# Nanobody variants against a leucine–tRNA ligase

The binder covers a helical face of the target, together with neighbouring strands and loops. This surface mixes acidic side chains with a few hydrophobic ones. The target is leucine–tRNA ligase from a Gammaproteobacteria bacterium, possibly a single domain of it, and the binder is a 116-residue nanobody. All structures and outcomes here are computed predictions, and none comes from an experiment.

Target sequence: MWNQLGNQNIIIDVEWPEADESLLEKKSIEIAIQINGKLRGQITVDSNLPQIEIEKIAKEQENIRKYIEGKDTKKIIYIDKKLLNFVI

Starting design: EVQLVESGGGQVETGGSLRLSCQASGSFSRIILNAWFRQRPGKEREFVATIWTSDGDTTYGSSVKGRFTISRDNAKSTVYLQMNSLKPEDTAVYYCYAVTSSSNSWGQGTQVTVSS

Folding the sequences together gives this model.
């Protein structure tokens, strides 16, 4: 009659994307973190993460937090995908 | 290293709803932020939503704000994306993303297809 192989053609031969080339090409960037122009650390994040989130992630780094904790940030300078400078 | 596994993708009609899940596992430092990204056919990967684990603060992409809700169950290390009022332009592979103090990680993606 029919052995309806349609149910078994759900072989999870799932391969797609086998390698998402766009994801692989752009996933992680290193952003240098400066405080008053001096390099104090770096973070690794996706390049398409919003700047506000990148700023917040940078502030969570222990070697950054110790410099900015309890202080008002006067200015934030962001060089797209390369550098974030907190002027305190 | 954190490992992320998405689930809940599938096919749905315009106006429908889906809920995506992303389970984190492995040996890692605390996750500080979870996010969802998507890649629509022929387009670059784009930001969808973020949630901060410390206070639950969320941010949404303009094309999904008001329709999608990100949430997190800290006890299960699981992040969710509730997608309502789906449109054909929401068709994409959806990726879970996590940032820890030392690294970031991606899931393998789950397909969402919204039909007319």

Residues are numbered sequentially along each chain, without an antibody numbering scheme. Every swap is in the binder, and each variant is built on and compared with the best design so far.

In the starting model, the binder's CDR1 and CDR2 loops meet the target helix at E53, K56, I57 and E60. CDR3 reaches the target strands at S28, T44 and D46, while the framework covers the target loop from N48 to P50.

## CDR2 and CDR3 along the helix and strands

The first variant combines W52Y, D57S and S101Q, and it comes out ahead in the prediction. Like the tryptophan, Y52 hydrogen-bonds to target E53 and packs against K56 and I57. It gives up contact with E60 but adds a bond to the E53 backbone. S57 loses the salt bridge to target K56, while the longer Q101 reaches the backbone of target E60 and E62. Binder S54 also gains a hydrogen bond to E60. The new bonds may outweigh the lost ion pair, though no swap can be credited alone. All three are carried forward.

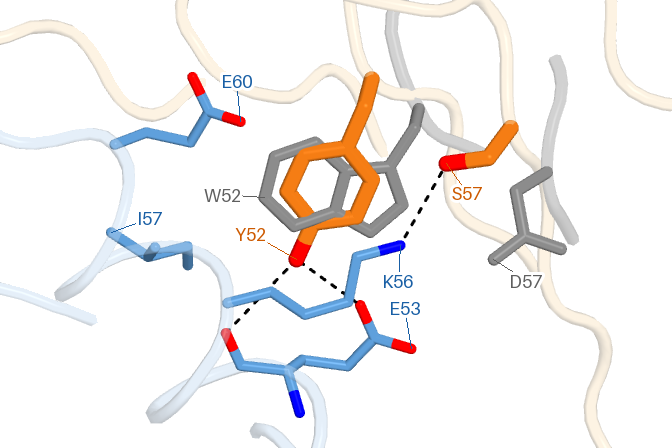
W52Y and D57S near target E53, K56, I57 and E60, with old side chains in gray, new ones in orange and target residues in blue. Throughout, dashed lines are the polar contacts of just the one model drawn; some don't hold up in repeat predictions, and the text doesn't count them.

T50S, in CDR2, is inferior by the score. The threonine packs against target E53, and the serine hydrogen-bonds to it instead. Meanwhile binder Y52 loses both bonds to E53 and its packing on I57, so the new bond appears to come at the expense of more useful contacts.

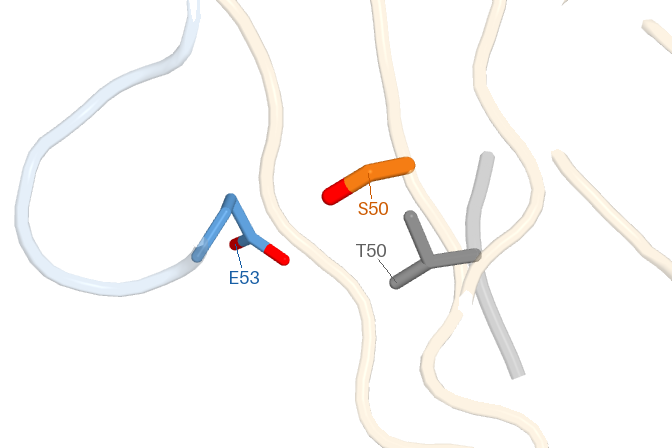
T50S beside target E53.

Y97R, in CDR3, falls far behind in the prediction. The tyrosine lies against target D46 and hydrogen-bonds to its backbone. Arginine might seem a natural partner for aspartate, but the variant has no reliable placement on the target. The ring's fit may matter more than opposite charge.

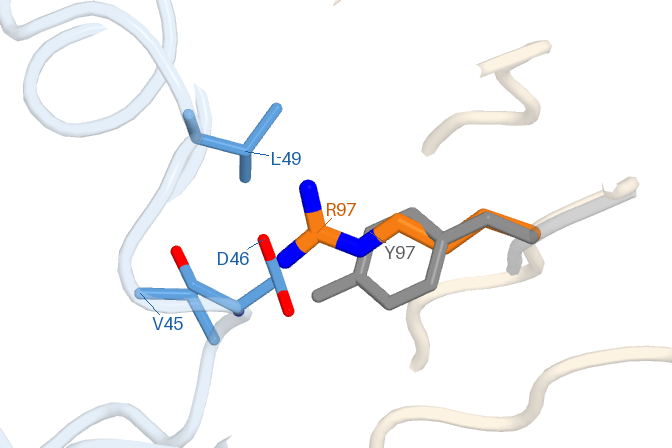
Y97R laid onto the earlier pose, with target V45, D46 and L49.

Pairing Y52F with N104D gives a far inferior score and no dependable model of the complex. Phenylalanine lacks the hydroxyl that tyrosine offers target E53. In CDR3, N104 bonds to target S28 and the T44 backbone, and aspartate replaces its hydrogen-bond donor with a negative charge. Either change could be responsible.

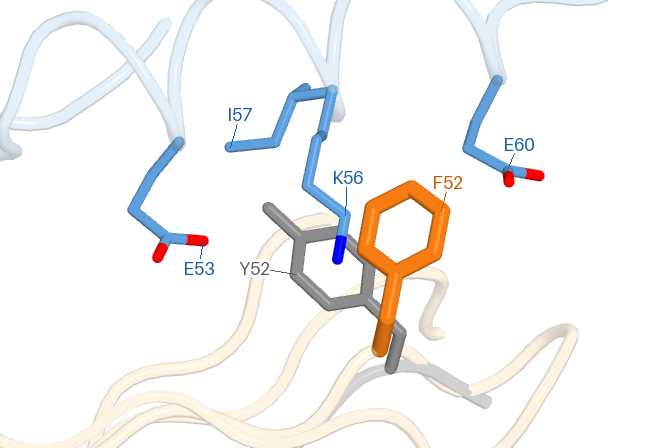
Y52F laid onto the earlier pose, with target E53, K56, I57 and E60.

## CDR1 and the surrounding contacts

With L33N, the design comes out ahead in the prediction. Both leucine and asparagine pack against target I57, so the direct contact explains little. Nearby, binder I32 gains packing on I57, and framework F47 on target L49 and E53, which suggests that the surfaces settle together better. N33 is kept.

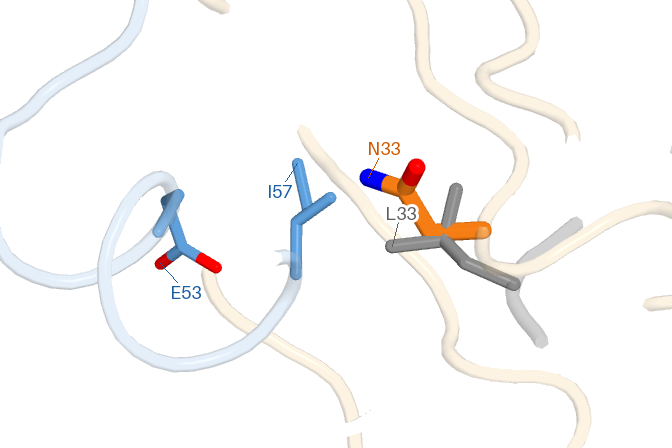
L33N near target E53 and I57.

The combination of T50N, Y97F and N104Y is far inferior by the score. Binder T50 only grazes target E53 at this stage, but the other swaps remove the hydroxyl from Y97, which bonds to the target D46 backbone, and put a bulky ring against target T44 and V45. No trustworthy pose emerges, and the three effects cannot be separated.

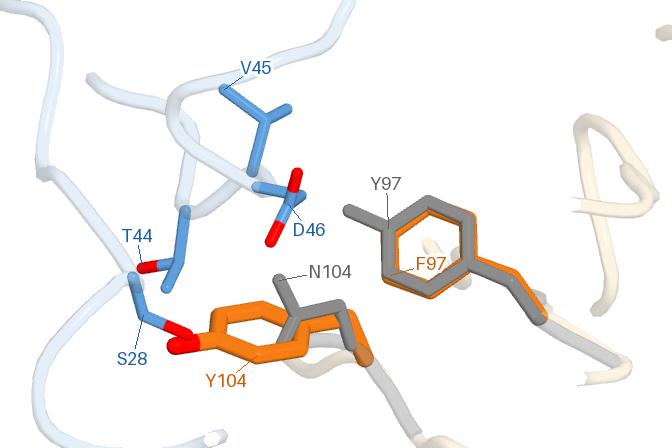
N104Y and Y97F laid onto the earlier pose, with target S28, T44, V45 and D46.

N33K lands far behind in the prediction, with no settled binding arrangement. The asparagine rests on target I57, and a long, charged lysine is probably hard to accommodate beside that hydrophobic side chain, despite the glutamates nearby.

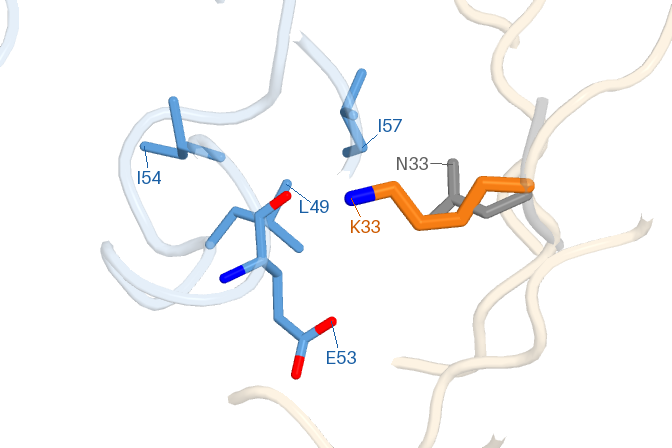
N33K laid onto the earlier pose, with target L49, E53, I54 and I57.

## The interface edge and the helix face

Together, T53S in CDR2 and S103D in CDR3 are superior by the score. Binder position 53 has no steady target contact before or after, and position 103 only brushes target T44 in both forms. The contacts do not explain the gain. Both swaps join the best design so far.

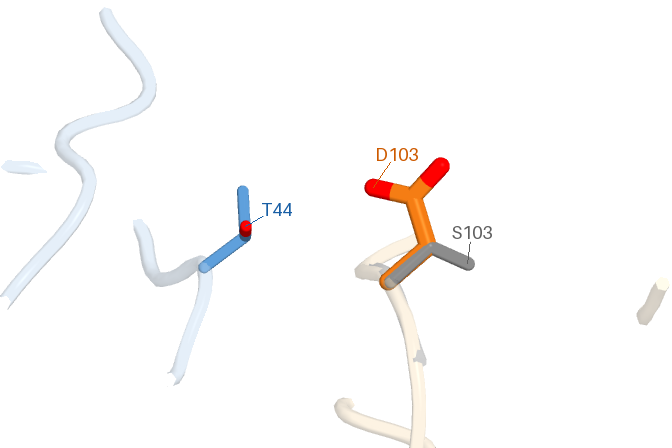
S103D beside target T44.

Y52L comes out far behind in the prediction. Leucine loses the tyrosine's bonds to target E53 and its packing on K56 and I57, touching E60 instead. The binder shifts, T50 takes up a bond to E53, and F47 leaves target L49. This single swap suggests that the tyrosine helps set the binder's position on the helix.

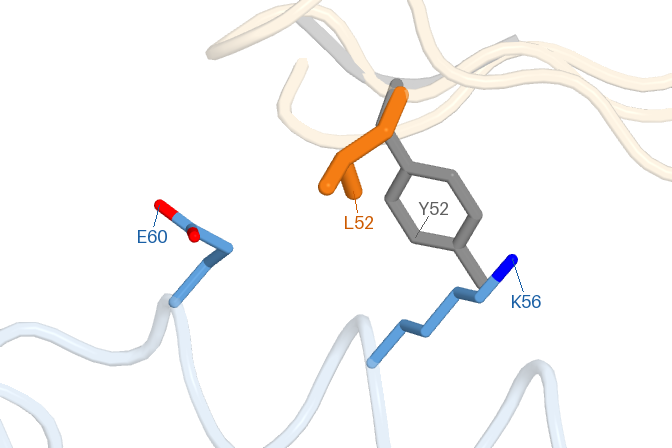
Y52L near target K56 and E60, with the old binder laid onto the new pose.

Y52K also scores as far inferior, and its pose is uncertain. Lysine could in principle pair with target E53, but it lacks the flat ring that rests on K56 and I57, and it may repel K56.

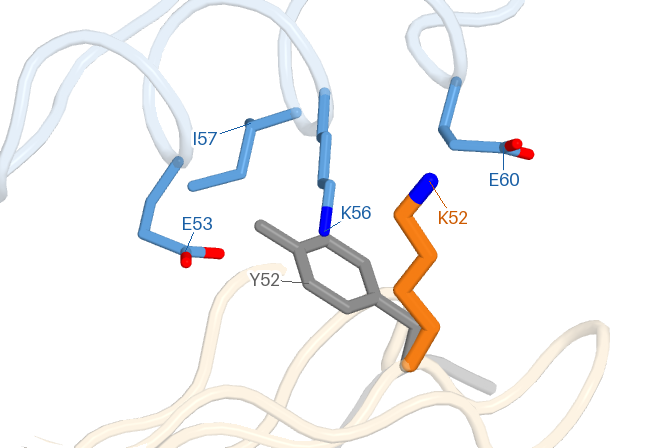
Y52K laid onto the earlier pose, with target E53, K56, I57 and E60.

A variant carrying I32F, Y52F and Y97W trails far behind in the prediction. It enlarges the side chains that meet target I57 and E60 (position 32) and D46 (position 97), and removes the hydroxyl near E53. Crowding and lost bonds are both plausible causes, but there is no reliable pose to distinguish them.

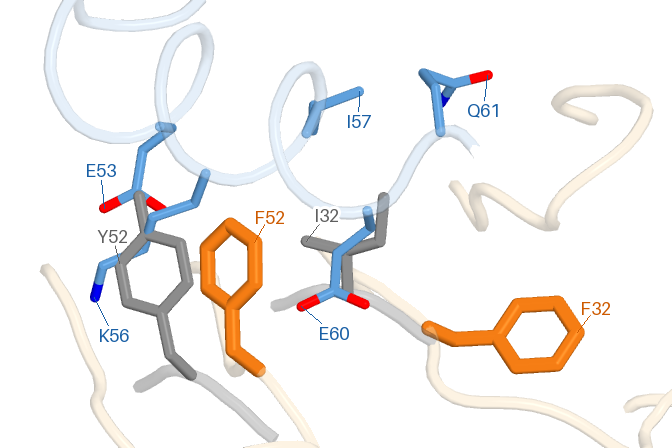
Y52F and I32F with target E53, K56, I57, E60 and Q61.

S54D, in CDR2, is far inferior by the score. The serine hydrogen-bonds to target E60, whereas aspartate would bring a second negative charge to that spot. Repulsion is a likely reason that the variant finds no convincing placement.

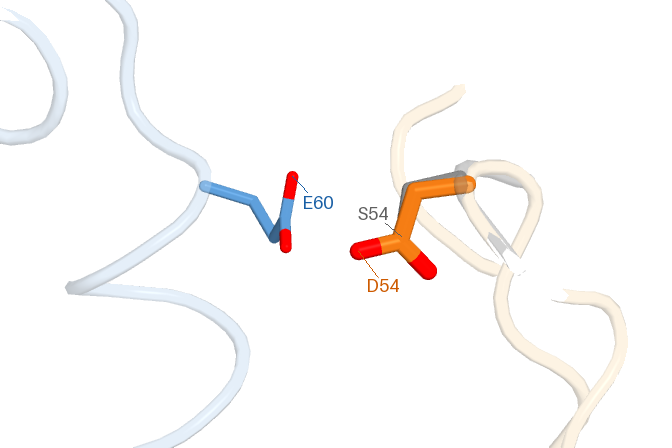
S54D laid onto the earlier pose, beside target E60.

## CDR3 and CDR2 at the helix and its margins

Y52W with Q101S restores two starting residues and ends up far behind in the prediction. Serine is probably too short to replace the glutamine's bonds along the target backbone from E60 to E62, and the tyrosine at E53 is gone too. The complex is not modelled with confidence, although the starting design has a pose with both residues, so their effect may depend on the other swaps.

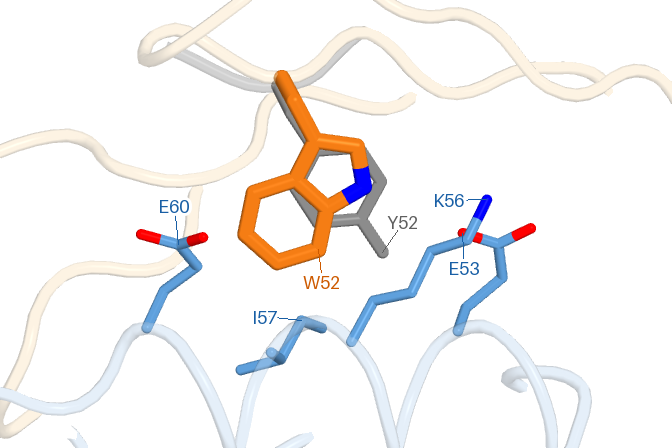
Y52W laid onto the earlier pose, with target E53, K56, I57 and E60.

For Q101H with N104R, the score is far inferior and the pose is unresolved. Both swaps replace neutral amides, one bonded to the backbone of target E60 and E62, the other bonded to S28 and packed on T44 and V45. These contacts may need a geometry that histidine or arginine cannot supply.

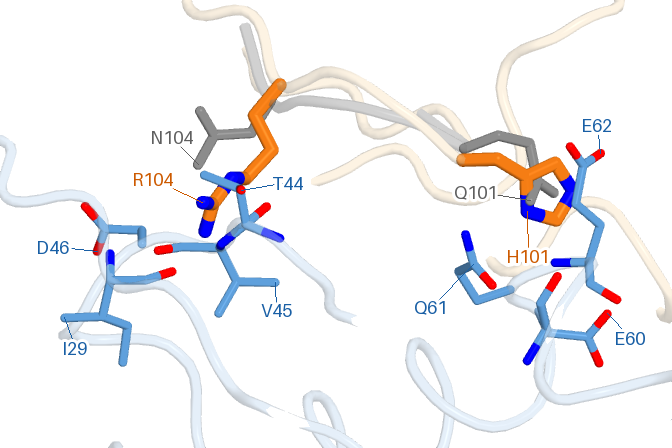
N104R and Q101H laid onto the earlier pose, with target T44, V45, D46, E60, Q61 and E62.

Y52L, now joined by S102V, finishes far behind in the prediction. Leucine packs on target K56 and E60 but makes no bond to E53, and position 102 remains in only faint contact with target T44. The result resembles Y52L alone, with no sign that valine compensates.

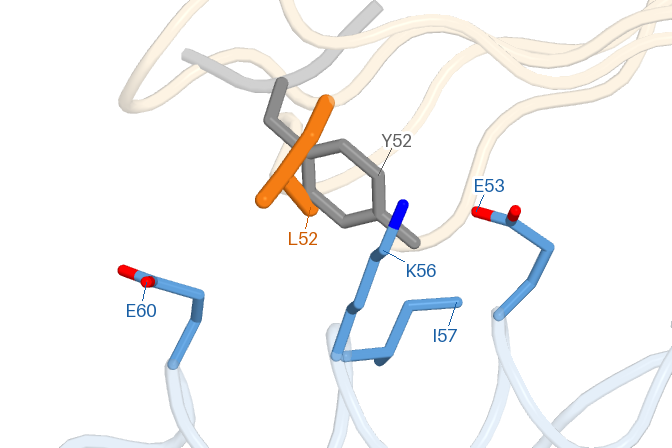
Y52L with target E53, K56, I57 and E60.

## CDR1 and CDR2 around target I57

Combining N33M, Y52F and D103T is inferior by the score. Methionine keeps contact with target I57 and adds L49, while position 103 still hardly meets T44. F52 retains packing on target K56 and I57 but loses both bonds to E53, which binder T50 engages instead. Binder I32, F47 and N104 each lose a packing contact. The smaller setback than with leucine is consistent with the ring being useful, though the accompanying swaps cloud that comparison.

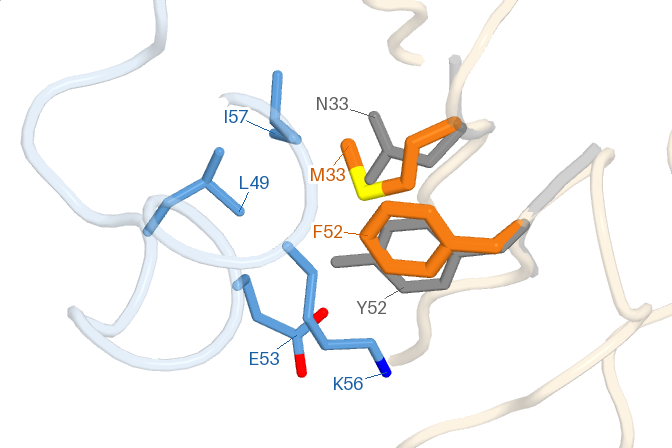
Y52F and N33M near target L49, E53, K56 and I57, with the old binder laid onto the new pose.

I32V, N33T and Y52P together come out far behind in the prediction. T33 still packs on target I57, but the shorter V32 keeps only E60. Proline loses all the tyrosine's contacts and merely skims E60. New bonds from binder T50 to target E53 and from binder N104 to the T44 backbone apparently cannot offset the thinner coverage of the helix.

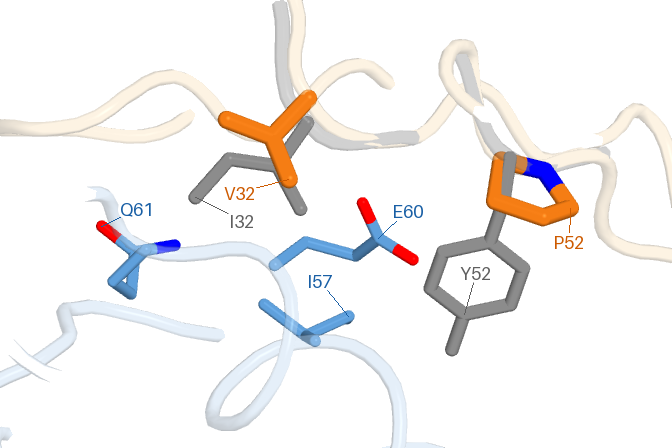
I32V and Y52P near target I57, E60 and Q61, with the old binder laid onto the new pose.

## What the target favors

The best design overall carries L33N, W52Y, T53S, D57S, S101Q and S103D. It comes out far ahead of the starting design in the prediction, and its interface is modelled with confidence.

Final design: EVQLVESGGGQVETGGSLRLSCQASGSFSRIINNAWFRQRPGKEREFVATIYSSDGSTTYGSSVKGRFTISRDNAKSTVYLQMNSLKPEDTAVYYCYAVTQSDNSWGQGTQVTVSS

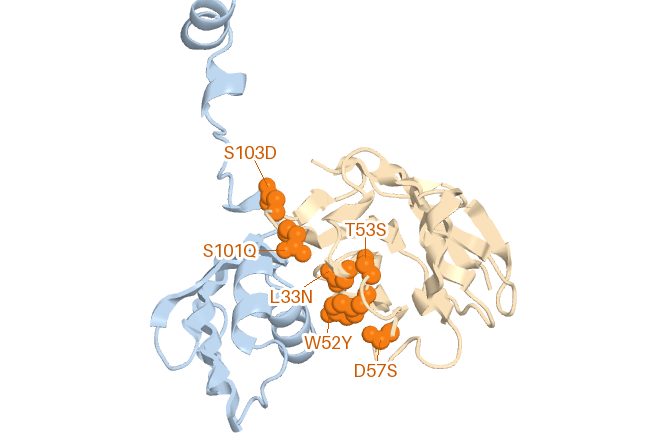
The final complex, with the target in pale blue, the binder in pale orange and side chains that differ from the start as orange spheres.

On the target helix, the predictions favor tyrosine at binder position 52, which combines hydrogen bonding to E53 with ring packing on K56 and I57. Around it they favor threonine over serine at 50, a neutral hydrogen-bond donor at 54 facing target E60, and I32 and N33 against target I57. Q101 reaches the backbone at the helix end, although its contribution is never isolated.

On the target strands, the favored design keeps Y97 against D46 and the compact amide N104 against S28, T44 and V45. Binder F37, R45, F47, T59, V99 and W106 also form part of the modelled interface, but no variant tests them.

The predictions argue against replacing Y52, placing an acid opposite target E60, or adding positive charge simply because the surface is acidic: lysine at 33 or 52 and arginine at 97 each fall far behind. They favor well-fitted, neutral side chains that pack closely and hydrogen-bond to the target, including its backbone.